# Fitting a nanobody to a bacterial protein tyrosine phosphatase

A surface that mixes charged and greasy groups poses a chemical problem: a binder must cover the nonpolar parts while replacing the hydrogen bonds that polar groups lose when water is displaced. This site on a bacterial protein tyrosine phosphatase sets glutamates and exposed backbone beside tyrosine, histidine and methionine.

Target sequence: MKNVLVLCTGNSCRSQMAQGYLEHFAKSRANIYSAGIETHGLNKKAVAIMKEDGIDISHHTSNNVDEYKEMDFDFIITVCDHANENCPFIPSKNAVRLHHNFKDPSKVKGSEEEIQEAFRSTRNQIKDWCEKFVNDNL

Starting nanobody: QVQLVESGGGLVQAEGSLRLSCLVSGDTISDALVGWYRQAPGKQREFVARILASGRIGYADSVRGRFTISKDNSKKTLYLQMGSLQPEDTAVYYCRLIRGRPYWGQGTQVTVSS

This is the structural model for those sequences.
């Protein structure tokens, strides 16, 4: 069983959505973890938009990367540029390291509908990326 | 279905001790990441201690030297021995198991009075 870590700055939104889809697509092929350089709590809008697509992430937590620093990962995925540039060293010597920046939907201003669409758009991009990742690597 | 049940919480005086237990049903814990977390009122849930699948143990700095995590794979039980308790340790304590995804217990209240 492979160990996969998804990193973002606060582990509240993008990495949580990615964790949800990776869990969904990988099933028993991998253990999926997510963490951040900081812990900003699980974003309720991310929970809601994932539920819209049938994925329950309400049991996820925002975790500091230090919790996992002694773990060996097979894959380490950064989903925002800040985490990729500022990620503390994780000494998984044989880990495949991947990066894909997704826009932060939590910074979008506008009507509730405009904000929801931003979350949905980012969710869809993350879903497609995660499905391809699982198919290619797991 | 995997279920986690914590026990052993209660009211204790400062500098006192408690031992928490977490019984896991519906799966094994021998090759899973298991750990303890806590949540004080108005705060987000925070890491306390964990055991990696490799057996390596890690602690949050705030509890290192005071708390001891352990497990019994045959009893499917995770433990947290808490010593030198302080009022700041007051929280609901949760156990977590990761196997494919995270699973959480319902929590047990620990209250440390001065």
């Amino acid at each position: 069983m492979k160990n996969v870590l998804v990193l973002c700055t606060g582990n509240s939104c993008r990495s949580q959505m990615a964790q949800g889809y990776l869990e969904h697509f990988a099933k028993s092929r991998a253990n999926i973890y997510s963490a951040g350089i900081e812990t900003h709590g699980l974003n309720k809008k991310a929970v809601a938009i994932m539920k819209e697509d049938g994925i329950d992430i309400s049991h996820h937590t925002s975790n500091n990367v230090d919790e996992y620093k002694e773990m060996d990962f097979d894959f380490i995925i950064t989903v925002c540029d800040h985490a990729n540039e500022n990620c503390p060293f994780i000494p998984s010597k044989n880990a495949v390291r991947l990066h894909h920046n997704f826009k932060d939907p939590s910074k979008v201003k506008g009507s509730e509908e405009e904000i929801q669409e931003a979350f949905r758009s980012t969710r869809n991009q993350i879903k497609d990326w995660c499905e391809k990742f699982v198919n290619d690597n797991l | 279905q995997v279920q986690l049940v914590e026990s052993g919480g209660g009211l204790v005086q400062a500098e006192g001790s408690l031992r928490l237990s977490c019984l896991v049903s519906g799966d094994t814990i021998s090759d899973a990441l298991v750990g303890w977390y806590r949540q004080a009122p108005g705060k987000q849930r925070e890491f306390v201690a964990r055991i990696l699948a490799s057996g390596r143990i890690g602690y949050a700095d705030s509890v290192r030297g005071r708390f001891t995590i352990s497990k019994d794979n045959s009893k499917k039980t995770l433990y947290l021995q808490m010593g030198s308790l302080q009022p700041e340790d007051t929280a609901v304590y949760y156990c977590r198991l990761i196997r494919g995804r995270p699973y959480w217990g319902q929590g047990t209240q620990v209250t440390v009075s001065s």

Numbering runs sequentially along each chain, without an antibody scheme, and residues belong to the nanobody unless marked as the target's. All structures and effects are computed rather than measured, with each outcome drawn from a comparison of predicted interfaces.

Initially, Tyr37, Phe47, Arg50 and Arg96 surround target Glu67, while the CDR3 loop reaches target Asn31, Tyr33 and His59. Each mutant is compared with the parent sequence, the best design up to that point.

## Mutant 1: Val33, Ala57 and Ser101

This mutant has valine in place of Leu33, alanine in place of Ile57 and serine in place of Arg101. Leu33, in CDR1, rests against target Tyr68, Ile57 has no steady contact, and Arg101 hydrogen-bonds to target His59. Predicted affinity is lower, and the starting sequence is kept. No reliable pose emerges; shortening two contacting side chains may be responsible.

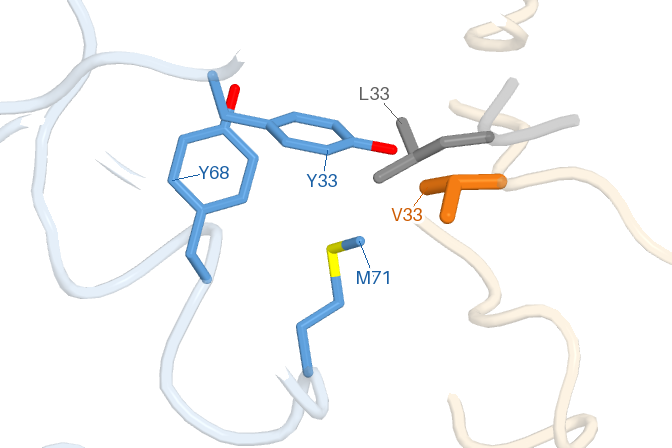
Valine in place of Leu33 near target Tyr33, Tyr68 and Met71, with the old side chain gray, the new one orange and the target blue. Dashes in these pictures mark polar contacts in a single prediction; a bond that most other predictions lack is treated as absent in the text.

## Mutant 2: Lys56

Lysine in place of Arg56 changes a CDR2 residue that only grazes target Glu70. The mutation is expected to enhance affinity and joins the parent sequence. Lys56 lies against that glutamate, perhaps because its slimmer tip fits more easily while keeping the positive charge.

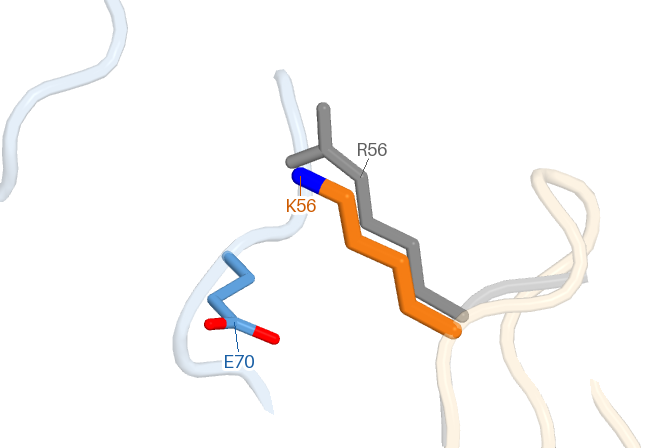
Lysine in place of Arg56 beside target Glu70.

## Mutant 3: Tyr50

Tyrosine in place of Arg50 replaces a CDR2 side chain that hydrogen-bonds to the backbone of target Glu67 and Lys69. The modelled interface deteriorates sharply, so arginine stays. The nanobody cannot be placed with confidence, and a rigid ring probably cannot reproduce arginine's reach to both backbone sites.

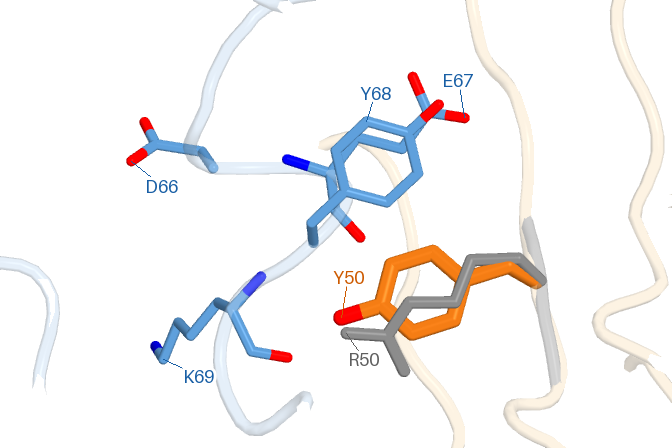
Tyrosine in place of Arg50, overlaid on the parent pose near target Glu67 and Lys69.

## Mutant 4: Thr57

Threonine in place of Ile57 alters a CDR2 position with no steady partner. Predicted affinity is essentially unchanged, and isoleucine is retained. Thr57 merely brushes target Glu70, suggesting that this position contributes little.

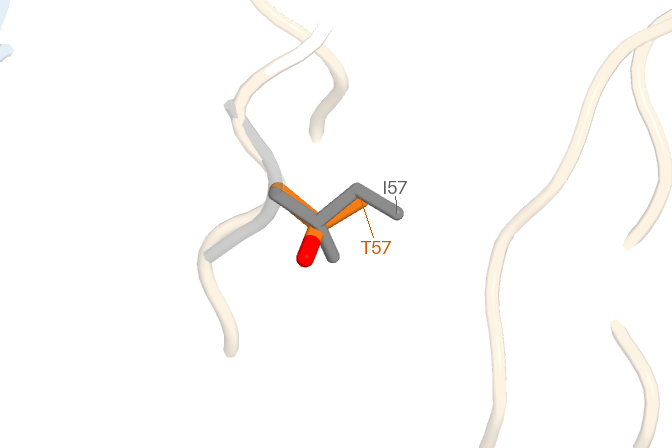
Threonine in place of Ile57, with no target residue close enough to draw.

## Mutant 5: Thr56, Tyr96 and Ser99

Here threonine stands in place of Lys56, tyrosine in place of Arg96 and serine in place of Arg99. Lys56 contacts target Glu70; in CDR3, Arg96 forms a salt bridge with target Glu67 and a hydrogen bond to target Tyr68, while Arg99 grazes target Asn31. The set is predicted to impair binding severely and is dropped. Its pose is uncertain. Removing positive charge beside the glutamates is a plausible cause, although no mutation is isolated.

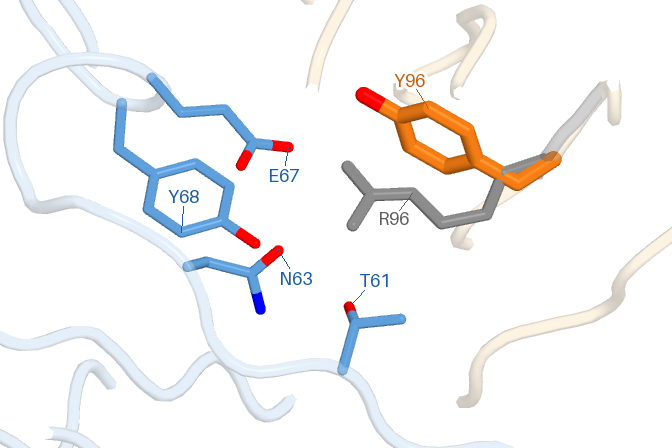
Tyrosine in place of Arg96, overlaid on the parent pose near target Glu67 and Tyr68.

## Mutant 6: Thr56 and Thr57

Threonine appears in place of both Lys56, the partner of target Glu70, and Ile57, which has none. Predicted affinity is far lower, and neither mutation is kept. No dependable pose is found. Because Thr57 alone is neutral, suspicion falls on Thr56 or the pairing: threonine lacks the length and charge that lysine and arginine share.

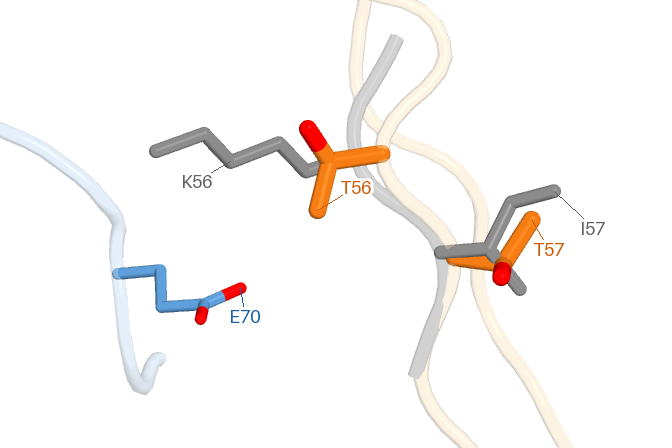
Threonines in place of Lys56 and Ile57, overlaid on the parent pose near target Glu70.

## Mutant 7: His50

Histidine in place of Arg50 again changes the residue bonded to the backbone of target Glu67 and Lys69. This is expected to reduce affinity greatly, so the parent sequence stands. The contacts are unresolved, but histidine, short and mostly neutral, probably cannot span the same backbone groups.

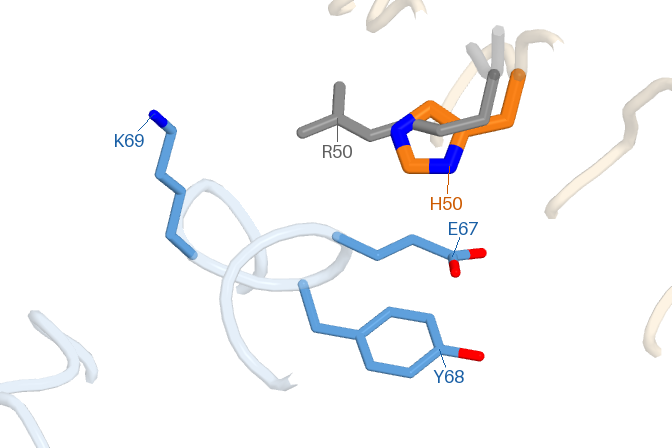
Histidine in place of Arg50 near target Glu67, Tyr68 and Lys69.

## Mutant 8: Gly33

Glycine in place of Leu33 removes a side chain that now touches target Tyr33 and Tyr68. The modelled interface deteriorates badly, and leucine remains. The mutant has no convincing pose; glycine may leave the aromatic rings uncovered and loosen CDR1.

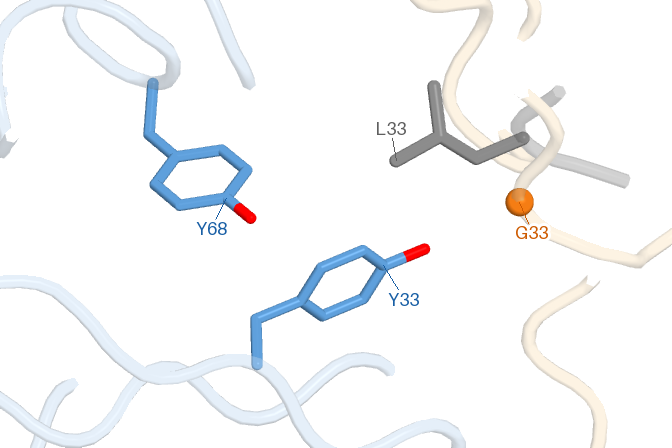
Glycine in place of Leu33 near target Tyr33 and Tyr68.

## Mutant 9: Phe33, Val52 and Tyr102

The mutations are phenylalanine in place of Leu33, valine in place of Leu52 and tyrosine in place of Pro102. Leu33 meets the two target tyrosines, Leu52 in CDR2 meets target Glu70 and Met71, and Pro102 in CDR3 meets target His59 and His60. Predicted affinity falls steeply, and all three are discarded. No trustworthy pose remains, possibly because these packing sites depend on shape as well as hydrophobicity.

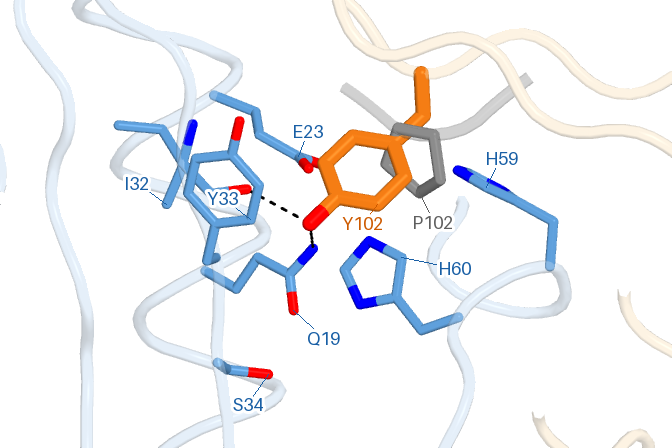
Tyrosine in place of Pro102 near target Gln19, Glu23, His59 and His60.

## Mutant 10: Trp52 and Ser99

Tryptophan in place of Leu52 accompanies serine in place of Arg99. The leucine lies against target Glu70 and Met71, and the arginine skims target Asn31. The pair is predicted to impair binding greatly and is set aside. Placement is uncertain; the indole may crowd the target loop, though Ser99 could also contribute.

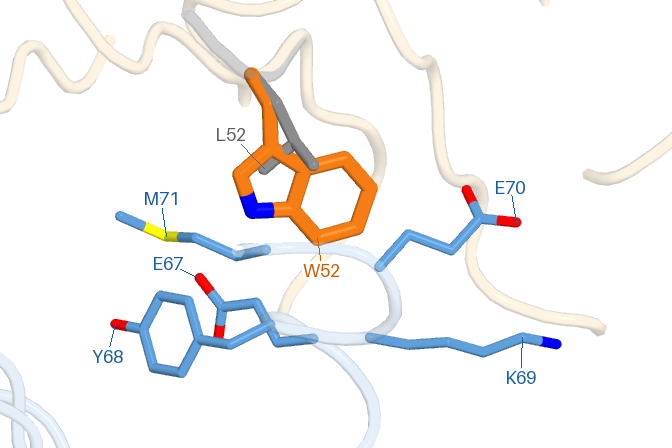
Tryptophan in place of Leu52, overlaid on the parent pose near target Glu70 and Met71.

## Mutant 11: Glu31, Thr57 and Asn100

This mutant carries glutamate in place of Asp31 in CDR1, threonine in place of Ile57 and asparagine in place of Gly100 in CDR3. Only Gly100 has steady contacts, hydrogen-bonding through its backbone to target Asn31 and the backbone of target Ile32. The modelled interface improves, and all three mutations enter the parent sequence.

Asn100 keeps those bonds, adds others to the backbone of target Glu23, Lys27 and Ala30, and nestles against the first two. Glu31 has no steady partner, Thr57 grazes target Glu70, and framework Trp104 loses its packing against target His59. The amide, well suited to exposed backbone, is the likeliest source of the gain, but it is not tested alone.

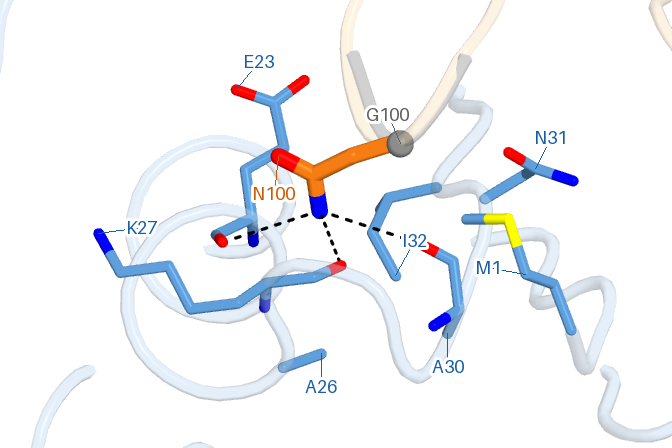
Asparagine in place of Gly100 among target Glu23, Lys27, Ala30, Asn31 and Ile32.

## Mutant 12: Pro53 and Gln101

Proline in place of Ala53 is paired with glutamine in place of Arg101. Ala53, in CDR2, has no steady contact; Arg101 touches target Glu23 and His59, hydrogen-bonding to the latter. Predicted affinity is higher, and both are carried forward. Pro53 and Leu33 now touch target Met71, while Gln101 retains the glutamate contact and the histidine hydrogen bond. Fuller burial of the methionine may explain the gain, though the mutations are not separated.

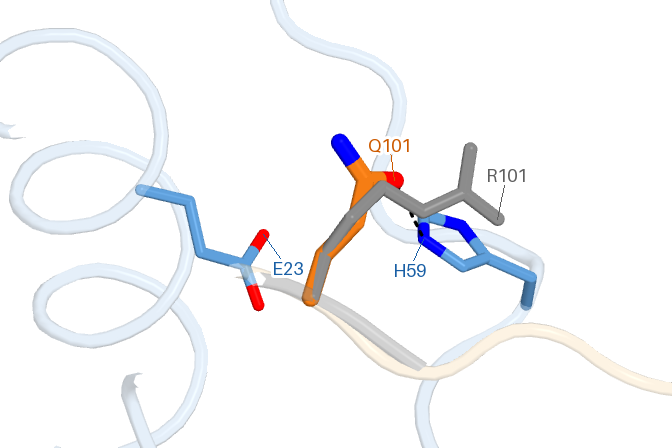
Glutamine in place of Arg101 near target Glu23 and His59.

## Mutant 13: Tyr96 and Leu100

Tyrosine in place of Arg96 and leucine in place of Asn100 change the partners of target Glu67 and of the backbone around target Lys27, respectively. They are expected to reduce affinity sharply and are not adopted. No pose is reliable. Tyrosine cannot form a salt bridge and leucine's side chain cannot hydrogen-bond, so either could be responsible.

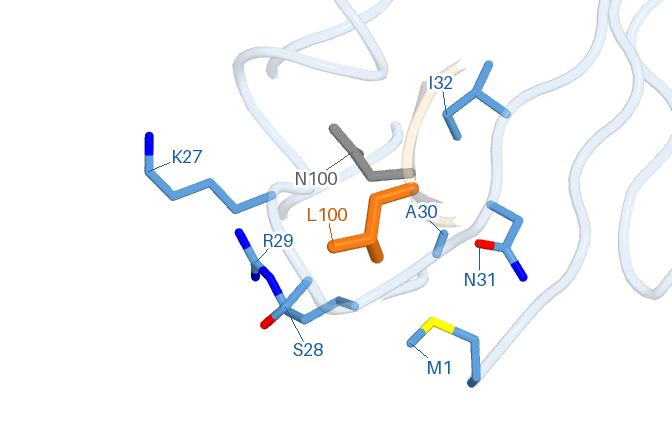
Leucine in place of Asn100 near target Lys27, Ala30 and Asn31.

## Mutant 14: Phe52

Phenylalanine in place of Leu52 alters only the residue against target Glu70 and Met71. Predicted affinity is much lower, so leucine stays. The pose is unresolved, but this single mutation suggests that a broad ring fits poorly here, consistent with the tryptophan mutant.

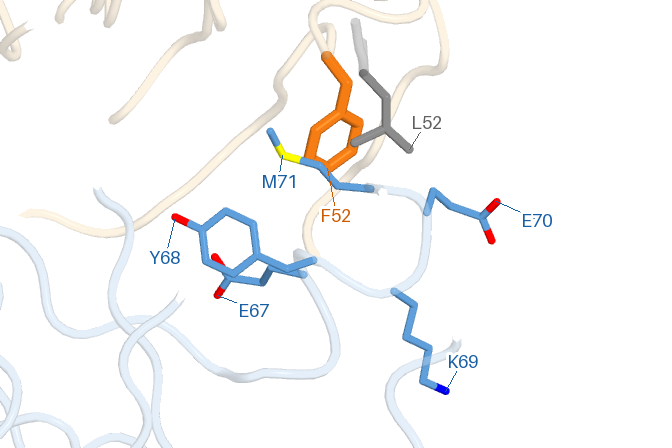
Phenylalanine in place of Leu52 near target Glu70 and Met71.

## Mutant 15: Lys101

Lysine in place of Gln101 replaces a residue that touches target Glu23 and hydrogen-bonds to target His59. The mutation is predicted to impair binding, and glutamine is kept. Lys101 still meets the glutamate but loses the histidine bond. Arginine and glutamine both make that bond, so it appears to matter more than positive charge.

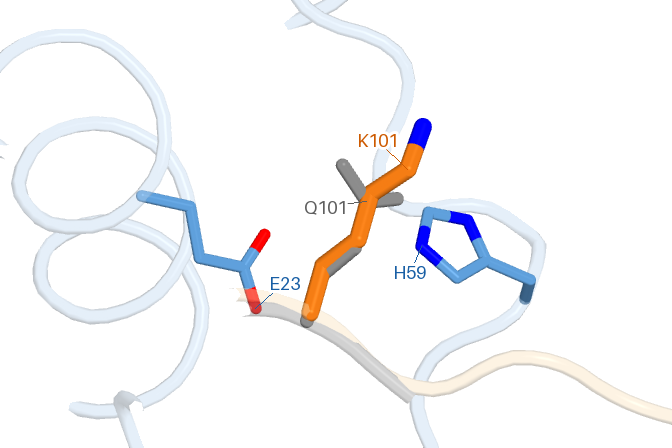
Lysine in place of Gln101 near target Glu23 and His59.

## Mutant 16: His50 and Phe56

Histidine in place of Arg50 comes with phenylalanine in place of Lys56. The original residues engage the backbone of target Glu67 and Lys69, and target Glu70, respectively. The modelled interface deteriorates greatly, leaving the parent sequence unchanged.

His50 rests against target Glu67 without the backbone bonds, and Phe56 scarcely reaches target Glu70. Tyr37 gains a hydrogen bond to target Asn63 but loses packing against target Glu67; Leu33 and Arg99 lose target Met71 and Met1, respectively. Removing both cations probably loosens the hold on this acidic loop.

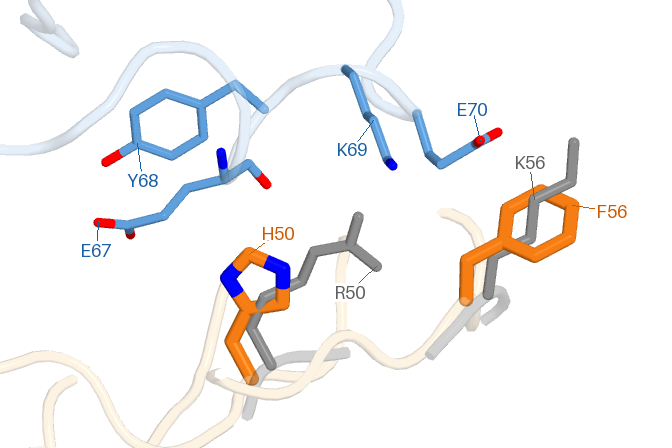
Histidine in place of Arg50 and phenylalanine in place of Lys56 along target Glu67 to Glu70.

## Mutant 17: Trp33, Val52 and Gly100

This mutant has tryptophan in place of Leu33, valine in place of Leu52 and glycine in place of Asn100. Together the leucines cover target Tyr33, Tyr68, Glu70 and Met71, while Asn100 bonds to target backbone. Predicted affinity is far lower, and the set is discarded. No credible pose emerges. Earlier parents dock with Gly100, so disturbed packing at the leucine positions probably adds to any cost of losing the amide.

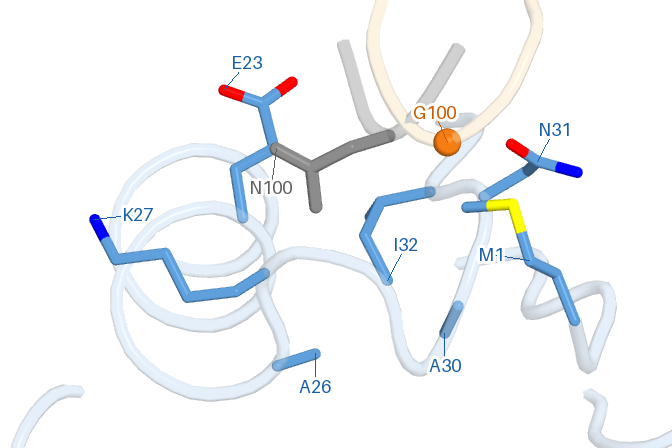
Glycine in place of Asn100, overlaid on the parent pose near target Glu23, Lys27 and Ala30.

## The resulting design and what the target favors

Mutant 12 is the best design: QVQLVESGGGLVQAEGSLRLSCLVSGDTISEALVGWYRQAPGKQREFVARILPSGKTGYADSVRGRFTISKDNSKKTLYLQMGSLQPEDTAVYYCRLIRNQPYWGQGTQVTVSS

It carries Glu31, Pro53, Lys56, Thr57, Asn100 and Gln101. Its interface is confidently modelled, and its predicted affinity is far higher than that of the starting nanobody.

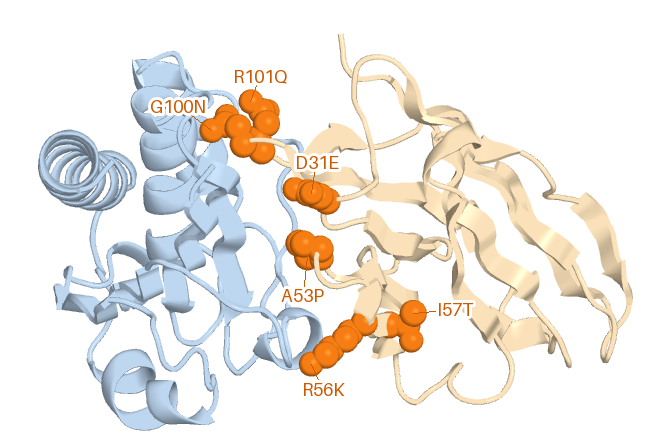
The whole final complex, with the target pale blue, the nanobody pale orange and side chains that differ from the start as orange spheres.

The predictions favor long, positively charged side chains along the target's acidic loop: Arg50 for its backbone, Lys56 for target Glu70 and, judging from combined mutants, Arg96 for target Glu67. Framework Tyr37 and Phe47 also flank target Glu67, and Pro102 and Trp104 meet the loop around target His59, although their individual contributions are untested.

Over target Tyr33, Tyr68 and Met71, the favored cover is aliphatic and moderate in size, supplied by Leu33, Leu52, Pro53 and Ile98. In CDR3, the models favor hydrogen-bonding amides, with Asn100 facing exposed backbone and Gln101 facing target His59. Position 57 accepts isoleucine or threonine. The predictions argue against rings at positions 50 and 52, glycine at 33, lysine at 101, and stripping positive charge from the face that meets the acidic loop.